# Mutation workshop: an antibody against PncC

The target is nicotinamide-nucleotide amidohydrolase PncC.

Target sequence: MTLARDVVAAAIAKGLTITTAESCTGGMVSAAITDIAGSSAMFERGFVTYSNTAKVEMVSVSEATLDAHGAVSEEVAAQMATGAANAARADVAVSITGIAGPGGSEHKPEGRVCFGVAAGGSVQTKTVEFGPIGRAQVRQRSVEAALTLIAEAIDSL

Starting antibody, heavy chain (HC) and light chain (LC), each numbered sequentially from its own first residue: VH: EVKLEESGGGLVQPGGSMKLSCVASGFTFENYWMNWVRQSPEKGLEWVAEIRNGNRKGGTHYAESVKGRFTISRDDSKSSVYLQMNNLRPEDTGIYYCTRPVVFNFSYWGQGTLVTVSA VL: DIVLTQSPASLAVSLGQRATISCRASESLETELWNNLNWFQQKPGQPPKLLIYSADKLASGVPARFSGSGSGTDFSLNIHPMEEDDIAMYFCQQSKKRPQTFGGGTKLEIK

Predicted starting complex, target first:
């Protein structure tokens, strides 16, 4: 993947480390990064937080936030990214929590994916509505979006 | 309650040196990047330097106007960040703030310490 | 470096009226994730205080009479209704690229 190669090279050039907290992508962002030879210089670990319990235990998402907003929310995405950055002691963390389908969840539509990016002492979030394009496409599009967000975070640092 | 308290400012002659200190409390200091920002009437607010958390290559960054003259450092055991300023110039005059960057709609600044570079 | 140009440099507004402060960036501050523009308030003898982040998001503890808008290169800070407590200097700041840069400031006064 050309984008993943650029992310790895840019992170190494700036001495930055990257981590992930993945729900609906199931580890695919970490896989895309680790496909690149030399990625161990910038990527030590990622977190697959597929259940709400895993989000709490692995990346310190609060139960109150899950109760109030549901797993697919910018609030949870922000906590996932911050928690992953802290747990991994990483400079950049991306989080991905969304509804790949089939169908919606939590009264939210299929194809809604929330992203968080923790970088440089700040965190930002984004919601993308991919729509009902099928489970595989939602997951793949989420990987591409996550890598783009990591690249932008590296560039801003 | 997050608090940042700068010290070490004062009057210094051009070409002189000065070290600023900032003591932090109310948060887990070792997990955060820290910055120095200065303010003068002529140039307004200017970012000066940044230090990342942990021991990381490329962990310090400087504005071009201070590169080679200023050194940012930290001591996590004392929850402190420092700015060593060498070969000071009149244009370095200003109030120097220790800051924690924007995080979840928060930004924390100390009260500032005045540095005056004058003959 | 990204240059931020604020206007006006000084603004006087009657109590209860709307104050509008503009910030223009020398290049787009919008990325895939966010708009990289923040607003700060600075009262005399105090450090800057964050008001708005990501162009339009209200910082914690900031009254709802403050709001931000804009995208790309053109941004605004709005204060409505204007209160005496709002007399201060206001700065925009970009976080898209290093070095982080600030606008020149706008002095807000009661008319």

Every structure and binding outcome here is a computer estimate based on predicted interfaces; none has been measured.

## Round 1: HC Phe104 to Lys with LC Leu33 to Ile

HC Phe104 sits in the third heavy-chain loop, CDR-H3, and LC Leu33 in the first light-chain loop, CDR-L1. The starting antibody, our first running best, has no reliably modelled placement on the target, so neither residue can be given a contact. Does this pair of mutations cost us anything in binding to the target?

Prediction: Yes, some binding is lost, and the start remains the running best. The variant has no dependable placement either, so there are no contacts to explain the drop. Nor can we say which mutation is responsible, since they were made together.

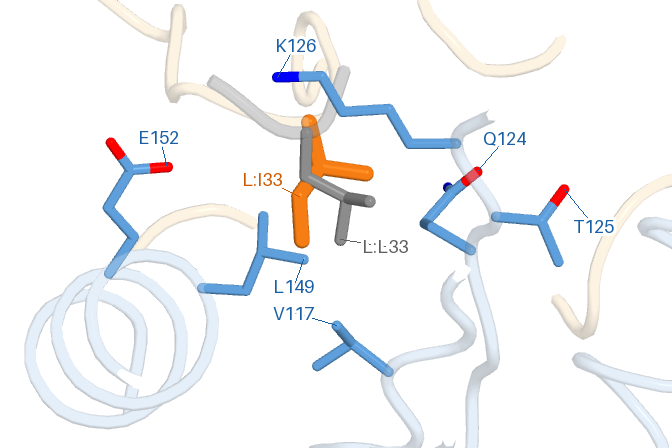
LC Leu33 to Ile, with the old side chain in gray, the new one in orange and target residues, including Lys126, Leu149 and Glu152, in blue. In every panel, a dashed line is a polar contact in that particular model; a bond that most other predictions lack is treated as absent in the text.

## Round 2: HC Pro101 to Asn with LC Arg98 to Lys

HC Pro101 is in CDR-H3 and LC Arg98 in CDR-L3. The running best still lacks a trustworthy placement, so their old contacts are unknown. Which better describes the double variant: a stronger binder than the running best, or a weaker one?

Prediction: A stronger binder, by a large margin. Both mutations are carried forward. A reliable modelled interface now appears. LC Lys98 lies against target Leu157, the last residue of the target sequence, and hydrogen-bonds to its backbone. HC Asn101 makes only a fleeting contact with target Ser122. Lysine's long, polar side chain plausibly suits an exposed backbone, but arginine is also long and charged, so that alone does not explain the gain. The credit stays with the pair.

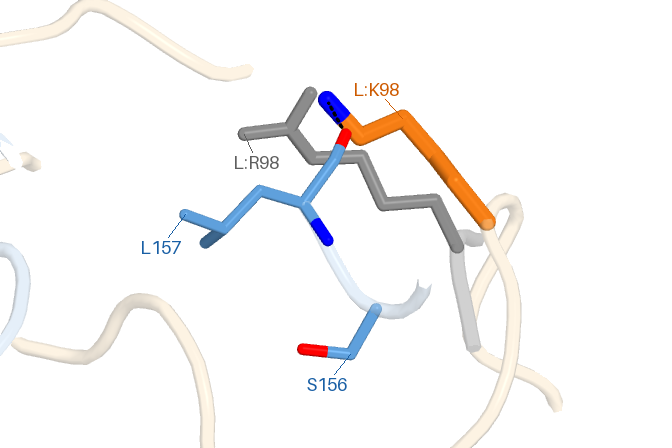
LC Arg98 to Lys, shown with target Ser156 and Leu157.

## Round 3: HC Asn53 to Lys

HC Asn53 belongs to CDR-H2 and has no lasting contact with the target in the running best. Does the Lys53 variant retain less predicted affinity for the target than the running best?

Prediction: Yes, it retains far less, and the mutation is dropped. The reliable placement disappears, leaving no new contacts to read. Since Asn53 was not holding on to anything, the contacts offer no explanation for so large a loss.

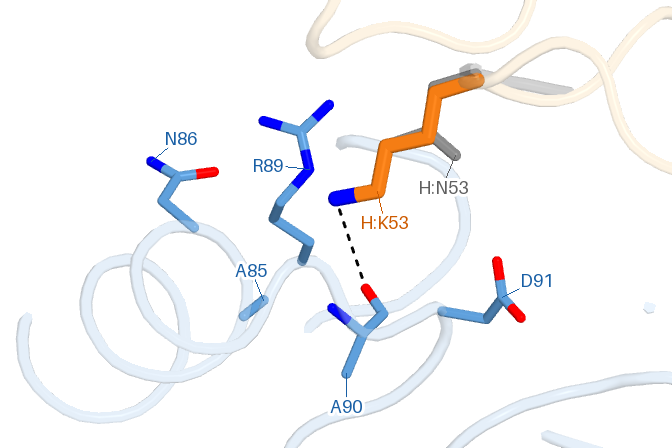
HC Asn53 to Lys, shown with target residues including Arg89, Ala90 and Asp91.

## Round 4: HC Arg52 to Tyr with HC Val103 to Pro

HC Arg52, in CDR-H2, hydrogen-bonds to the backbone of target Leu157. HC Val103, in CDR-H3, lies against target Ala119. Would these two mutations leave the binder binding the target any differently from the running best?

Prediction: No, essentially no differently, and neither is kept. HC Tyr52 now rests on target Leu16, while HC Pro103 touches both Ala119 and Leu157. Elsewhere, HC Arg56 loses a hydrogen bond to the backbone of target Gly15. A likely reading is that added nonpolar contact roughly offsets the lost hydrogen bonds, though the pairing hides what each mutation does alone.

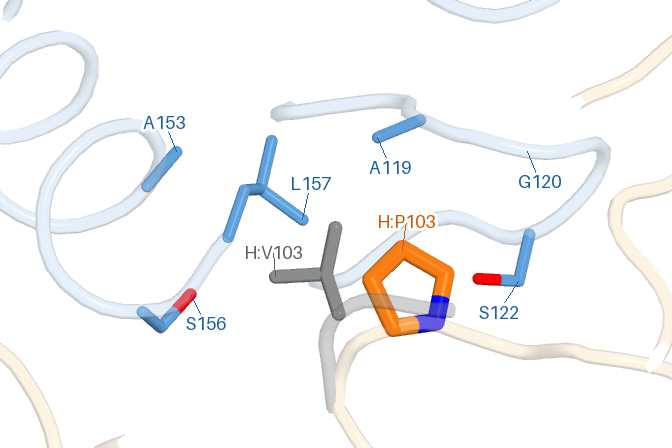
HC Val103 to Pro, shown with target residues including Ala119 and Leu157.

## Round 5: LC Glu32 to Phe

LC Glu32, in CDR-L1, touches target Thr148 on a helix, and its backbone hydrogen-bonds to target Glu152. Does the mutation to Phe cost us anything in binding to the target?

Prediction: No, it gains binding, and LC Phe32 joins the running best. The ring reaches a broader patch: target Lys126, Ala145, Thr148 and Leu149. The backbone bond to Glu152 remains, joined by one to Lys126. There are losses too: LC Thr31's hydrogen bond to Glu152, LC Trp34's contact with Leu149, and HC Arg56's bond to the Gly15 backbone. The gain probably reflects a large nonpolar ring suiting this partly nonpolar patch better than a charged side chain does.

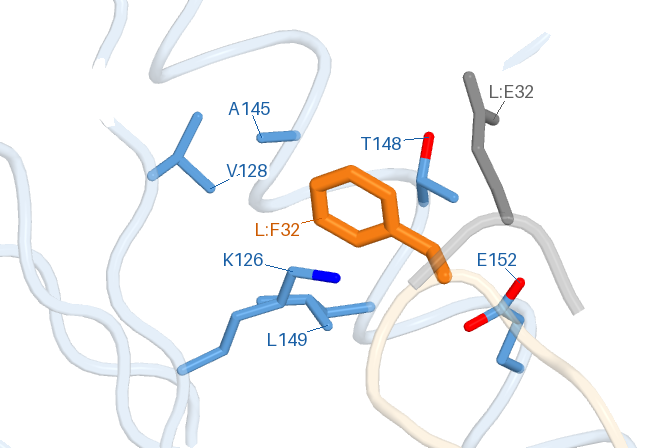
LC Glu32 to Phe, shown with target residues including Lys126, Ala145, Thr148 and Leu149.

## Round 6: LC Lys98 to Ile

LC Lys98, in CDR-L3, lies against target Leu157 and hydrogen-bonds to its backbone. Which better describes the Ile98 variant: a stronger binder than the running best, or a weaker one?

Prediction: A weaker one, by a wide margin, so Lys98 stays. Isoleucine still touches Leu157, but its side chain cannot form a hydrogen bond, which is the likeliest reason for the loss. The whole antibody also shifts on the target. HC Tyr32 leaves Gly121, and HC Trp33 gives up Asp91 and a backbone bond to Gly120. In exchange, HC Phe104 meets target Glu74 and Glu75, and HC Val102 gains a backbone bond to Val123.

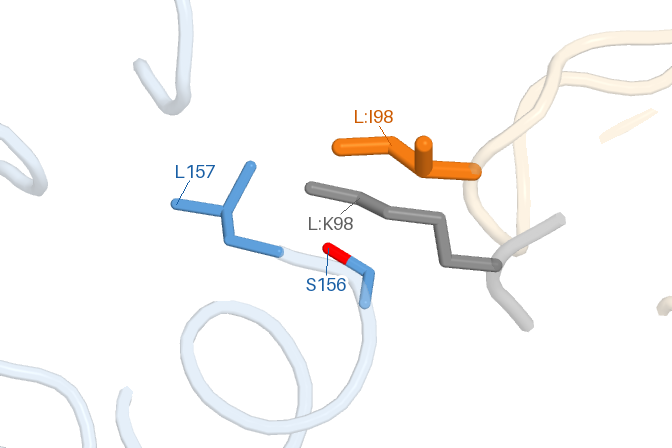
LC Lys98 to Ile, shown with target Ser156 and Leu157.

## Round 7: HC Phe106 to Trp with LC Tyr53 to Asn

HC Phe106 is in CDR-H3 and LC Tyr53 in the light-chain framework. Neither has a lasting contact with the target. Does the double variant retain less predicted affinity for the target than the running best?

Prediction: No, it retains about the same, and neither mutation is adopted. HC Trp106 still finds no steady partner, and LC Asn53 only grazes target Gln124. The flat result is probably what we should expect where both old and new side chains do so little at the interface.

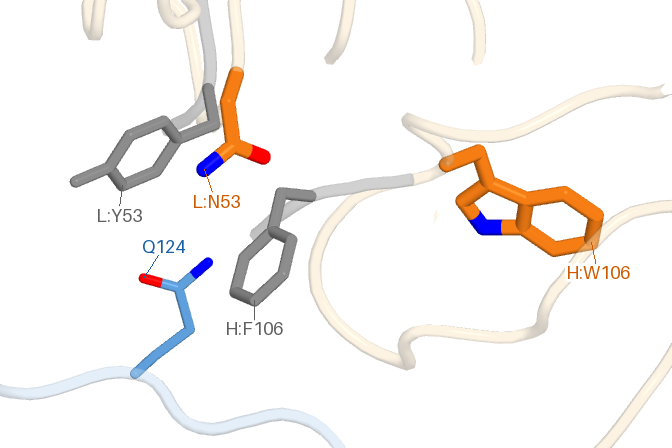
LC Tyr53 to Asn and HC Phe106 to Trp, shown with target Gln124.

## Round 8: HC Phe104 to Asn

HC Phe104, in CDR-H3, lies against target Gln124. Would the mutation to Asn leave the binder binding the target any differently from the running best?

Prediction: Yes, more weakly, so Phe104 stays. On paper, asparagine looks busy: it hydrogen-bonds to target Ser122 and to the backbone of Val123, and still touches Gln124. Meanwhile, LC Phe32 loses its backbone bond to Lys126. The likely lesson is that new hydrogen bonds do not make up for losing a large aromatic side chain here.

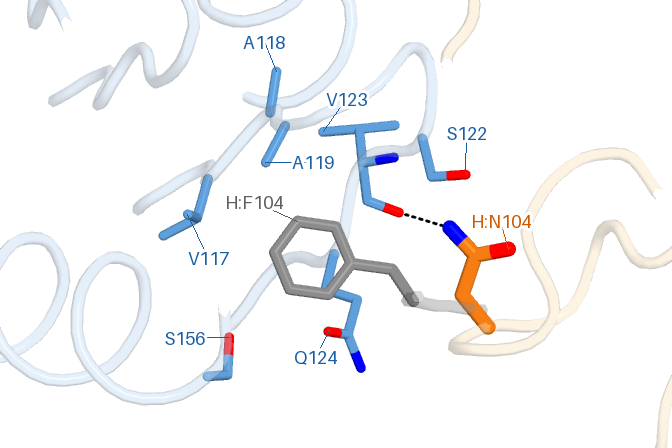
HC Phe104 to Asn, shown with target residues including Ser122, Val123 and Gln124.

## Round 9: HC Gly58 to Leu

HC Gly58, in CDR-H2, has no side chain beyond a hydrogen and no steady contact with the target. Does the mutation to Leu cost us anything in binding to the target?

Prediction: No cost; binding holds. With no gain either, the running best keeps Gly58. Leucine rests against target Lys14, and LC Thr31 picks up a hydrogen bond to Glu152. Leucine has no charge or polar group to pair with lysine's charged end, which may be why the extra contact adds little.

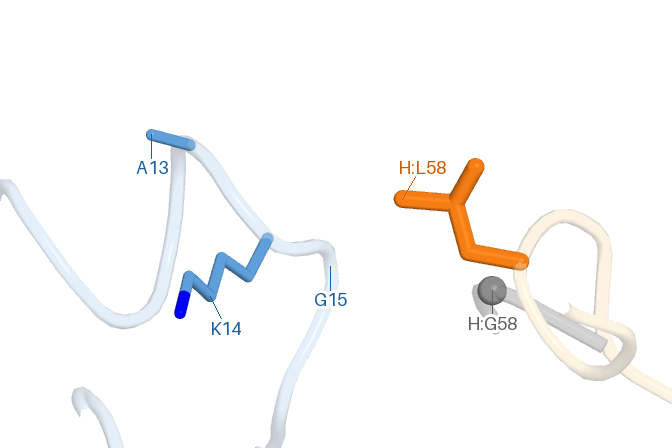
HC Gly58 to Leu, shown with target Ala13, Lys14 and Gly15.

## Round 10: LC Thr31 to Glu

LC Thr31, in CDR-L1, sits against target Glu152 on a helix. Which better describes the Glu31 variant: a stronger binder than the running best, or a weaker one?

Prediction: A weaker one, and by a large amount, so Thr31 stays. The model no longer places the antibody reliably, so no new contacts can be described. Charge offers a plausible reason: the mutation puts a negative side chain where its neighbor on the target is also negative.

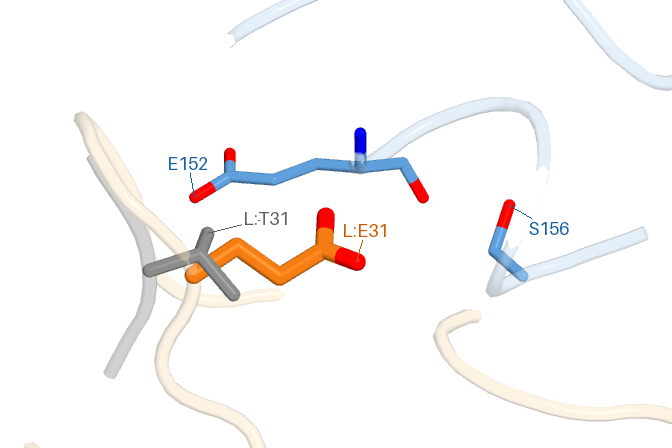
LC Thr31 to Glu, shown with target Glu152 and Ser156.

## Round 11: HC Phe106 to Asp

HC Phe106, in CDR-H3, still has no lasting contact with the target. Does the Asp106 variant retain less predicted affinity for the target than the running best?

Prediction: No, it holds more, and Asp106 is carried forward. The new side chain touches target Ser122 and hydrogen-bonds to it. A small, polar side chain probably suits this serine better than phenylalanine, which had found nothing to hold.

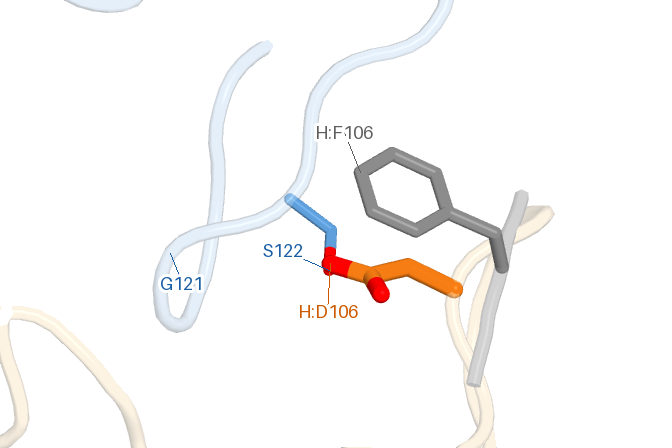
HC Phe106 to Asp, shown with target Gly121 and Ser122.

## Round 12: HC Tyr32 to Phe with HC Gly54 to Tyr

HC Tyr32, in CDR-H1, lies against target Gly121 and hydrogen-bonds to its backbone. HC Gly54, in CDR-H2, has no steady contact. Would these two mutations leave the binder binding the target any differently from the running best?

Prediction: Yes, more strongly, and both are carried forward. HC Phe32 keeps its place on Gly121 but, without the hydroxyl, loses the hydrogen bond. HC Tyr54 now rests on target Arg89, and HC Arg56 gains a hydrogen bond to Arg89's backbone. An aromatic ring against an arginine is often favorable, so Tyr54 may contribute, but the two mutations were never separated.

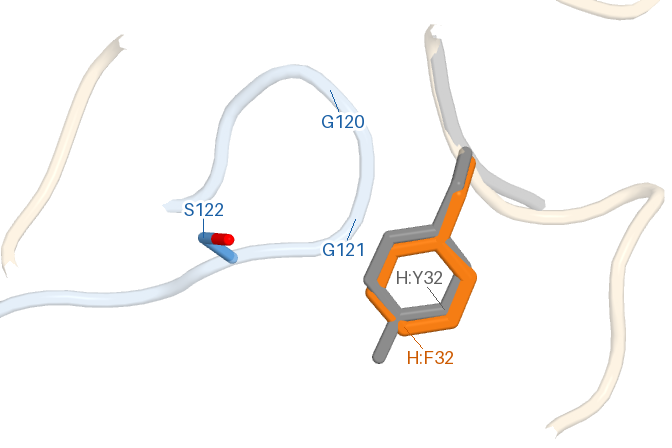
HC Tyr32 to Phe, shown with target Gly120, Gly121 and Ser122.

## Round 13: HC Asn53 to Lys, revisited

The mutation from round 3 returns on a changed background. HC Asn53, in CDR-H2, now has a marginal contact with target Asp91. Does the mutation to Lys cost us anything in binding to the target this time?

Prediction: No cost; binding holds, though without a gain Asn53 stays. HC Lys53 hydrogen-bonds to the backbone of target Ala90. HC Arg52 and LC Gln100 gain bonds to the backbones of Gly15 and Ser156, and LC Lys97 meets Asp155. HC Arg56 loses its bond to Arg89's backbone. These exchanges may roughly cancel. The same mutation was far more damaging earlier, so its effect depends on the surrounding design, but the contacts do not show which change made the difference.

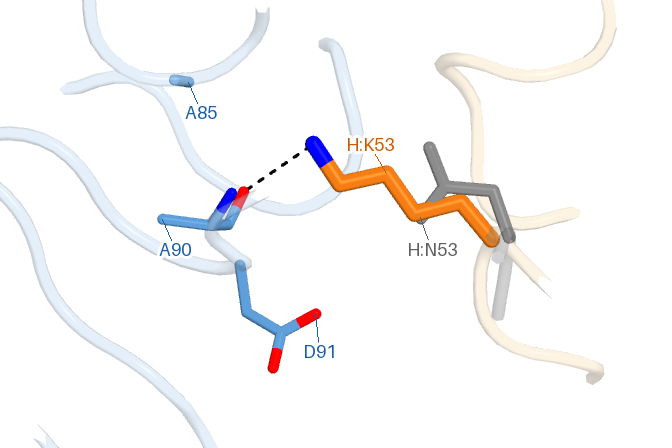
HC Asn53 to Lys in the later design, shown with target Ala85, Ala90 and Asp91.

## Round 14: HC Asp106 to Lys with LC Leu33 to Ser

HC Asp106, in CDR-H3, has only a slight contact with target Ser122 in the current running best. LC Leu33, in CDR-L1, lies against target Lys126 and Leu149, and its backbone hydrogen-bonds to Glu152. Which better describes the double variant: a stronger binder than the running best, or a weaker one?

Prediction: Neither; it binds equivalently, and the running best is unchanged. HC Lys106 has no steady contact. LC Ser33 gives up the nonpolar contacts but hydrogen-bonds to Glu152 through its side chain, and its backbone bonds to both Lys126 and Glu152. Polar gains may balance nonpolar losses, though the pairing leaves each mutation's own effect open.

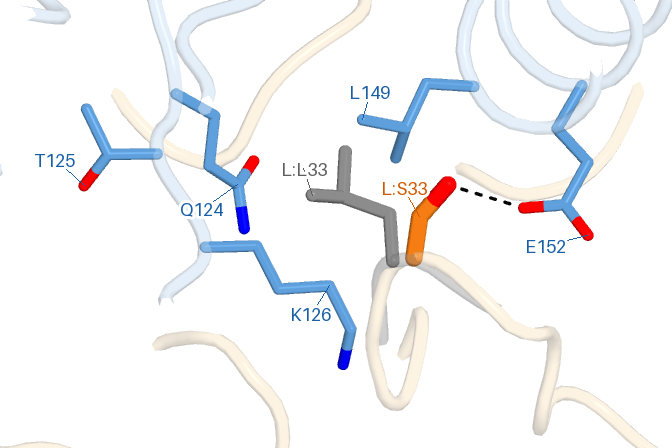
LC Leu33 to Ser, shown with target residues including Lys126, Leu149 and Glu152.

## The best design

The overall best is the round 12 design, predicted to bind far better than the start. It carries HC Tyr32 to Phe, Gly54 to Tyr, Pro101 to Asn and Phe106 to Asp, with LC Glu32 to Phe and Arg98 to Lys.

Best design, HC and LC: VH: EVKLEESGGGLVQPGGSMKLSCVASGFTFENFWMNWVRQSPEKGLEWVAEIRNYNRKGGTHYAESVKGRFTISRDDSKSSVYLQMNNLRPEDTGIYYCTRNVVFNDSYWGQGTLVTVSA VL: DIVLTQSPASLAVSLGQRATISCRASESLETFLWNNLNWFQQKPGQPPKLLIYSADKLASGVPARFSGSGSGTDFSLNIHPMEEDDIAMYFCQQSKKKPQTFGGGTKLEIK

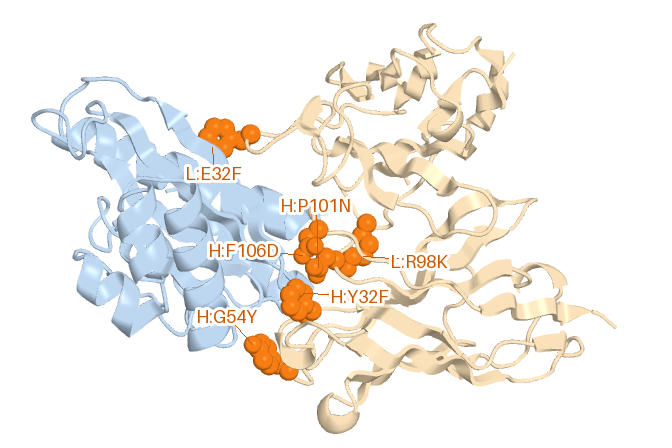
The whole final complex, with the target in pale blue, the binder in pale orange and the side chains that differ from the start as orange spheres.

## What PncC wants from a binder

The predictions favor a large aromatic side chain at LC 32, spread over target Lys126, Ala145, Thr148 and Leu149. They also favor keeping Phe at HC 104, which in the final model covers Val117, Ala119 and the strand from Ser122 to Gln124. Asn there was weaker despite its hydrogen bonds; Lys also fared worse, though alongside another mutation.

At LC 98, keep a side chain that can hydrogen-bond to the backbone of Leu157. Lys does this; Ile does not, and its predicted cost is large. At LC 31, keep a small, neutral residue such as Thr, and avoid adding negative charge beside Glu152.

Around Ser122, small polar side chains look useful. Asp at HC 106 improved the prediction, yet its contact later faded, and Lys replaced it at no net cost alongside another mutation. HC Asn101 hydrogen-bonds to Ser122 in the final model, but its benefit was never isolated.

On the heavy chain's other side, Phe32 and Tyr54 are favored as a pair, against Gly121 and Arg89. HC Trp33 and Arg56 were never mutated, but both look worth keeping: Trp33 touches Leu16, Asp91, Gly120 and Leu157, and Arg56 forms a salt bridge with Asp91.

Treat HC 53 with caution, because Lys there ranged from very harmful to neutral depending on the background. HC 58 tolerates Leu without reward. LC 33 remains unresolved, as it was only ever changed alongside another residue.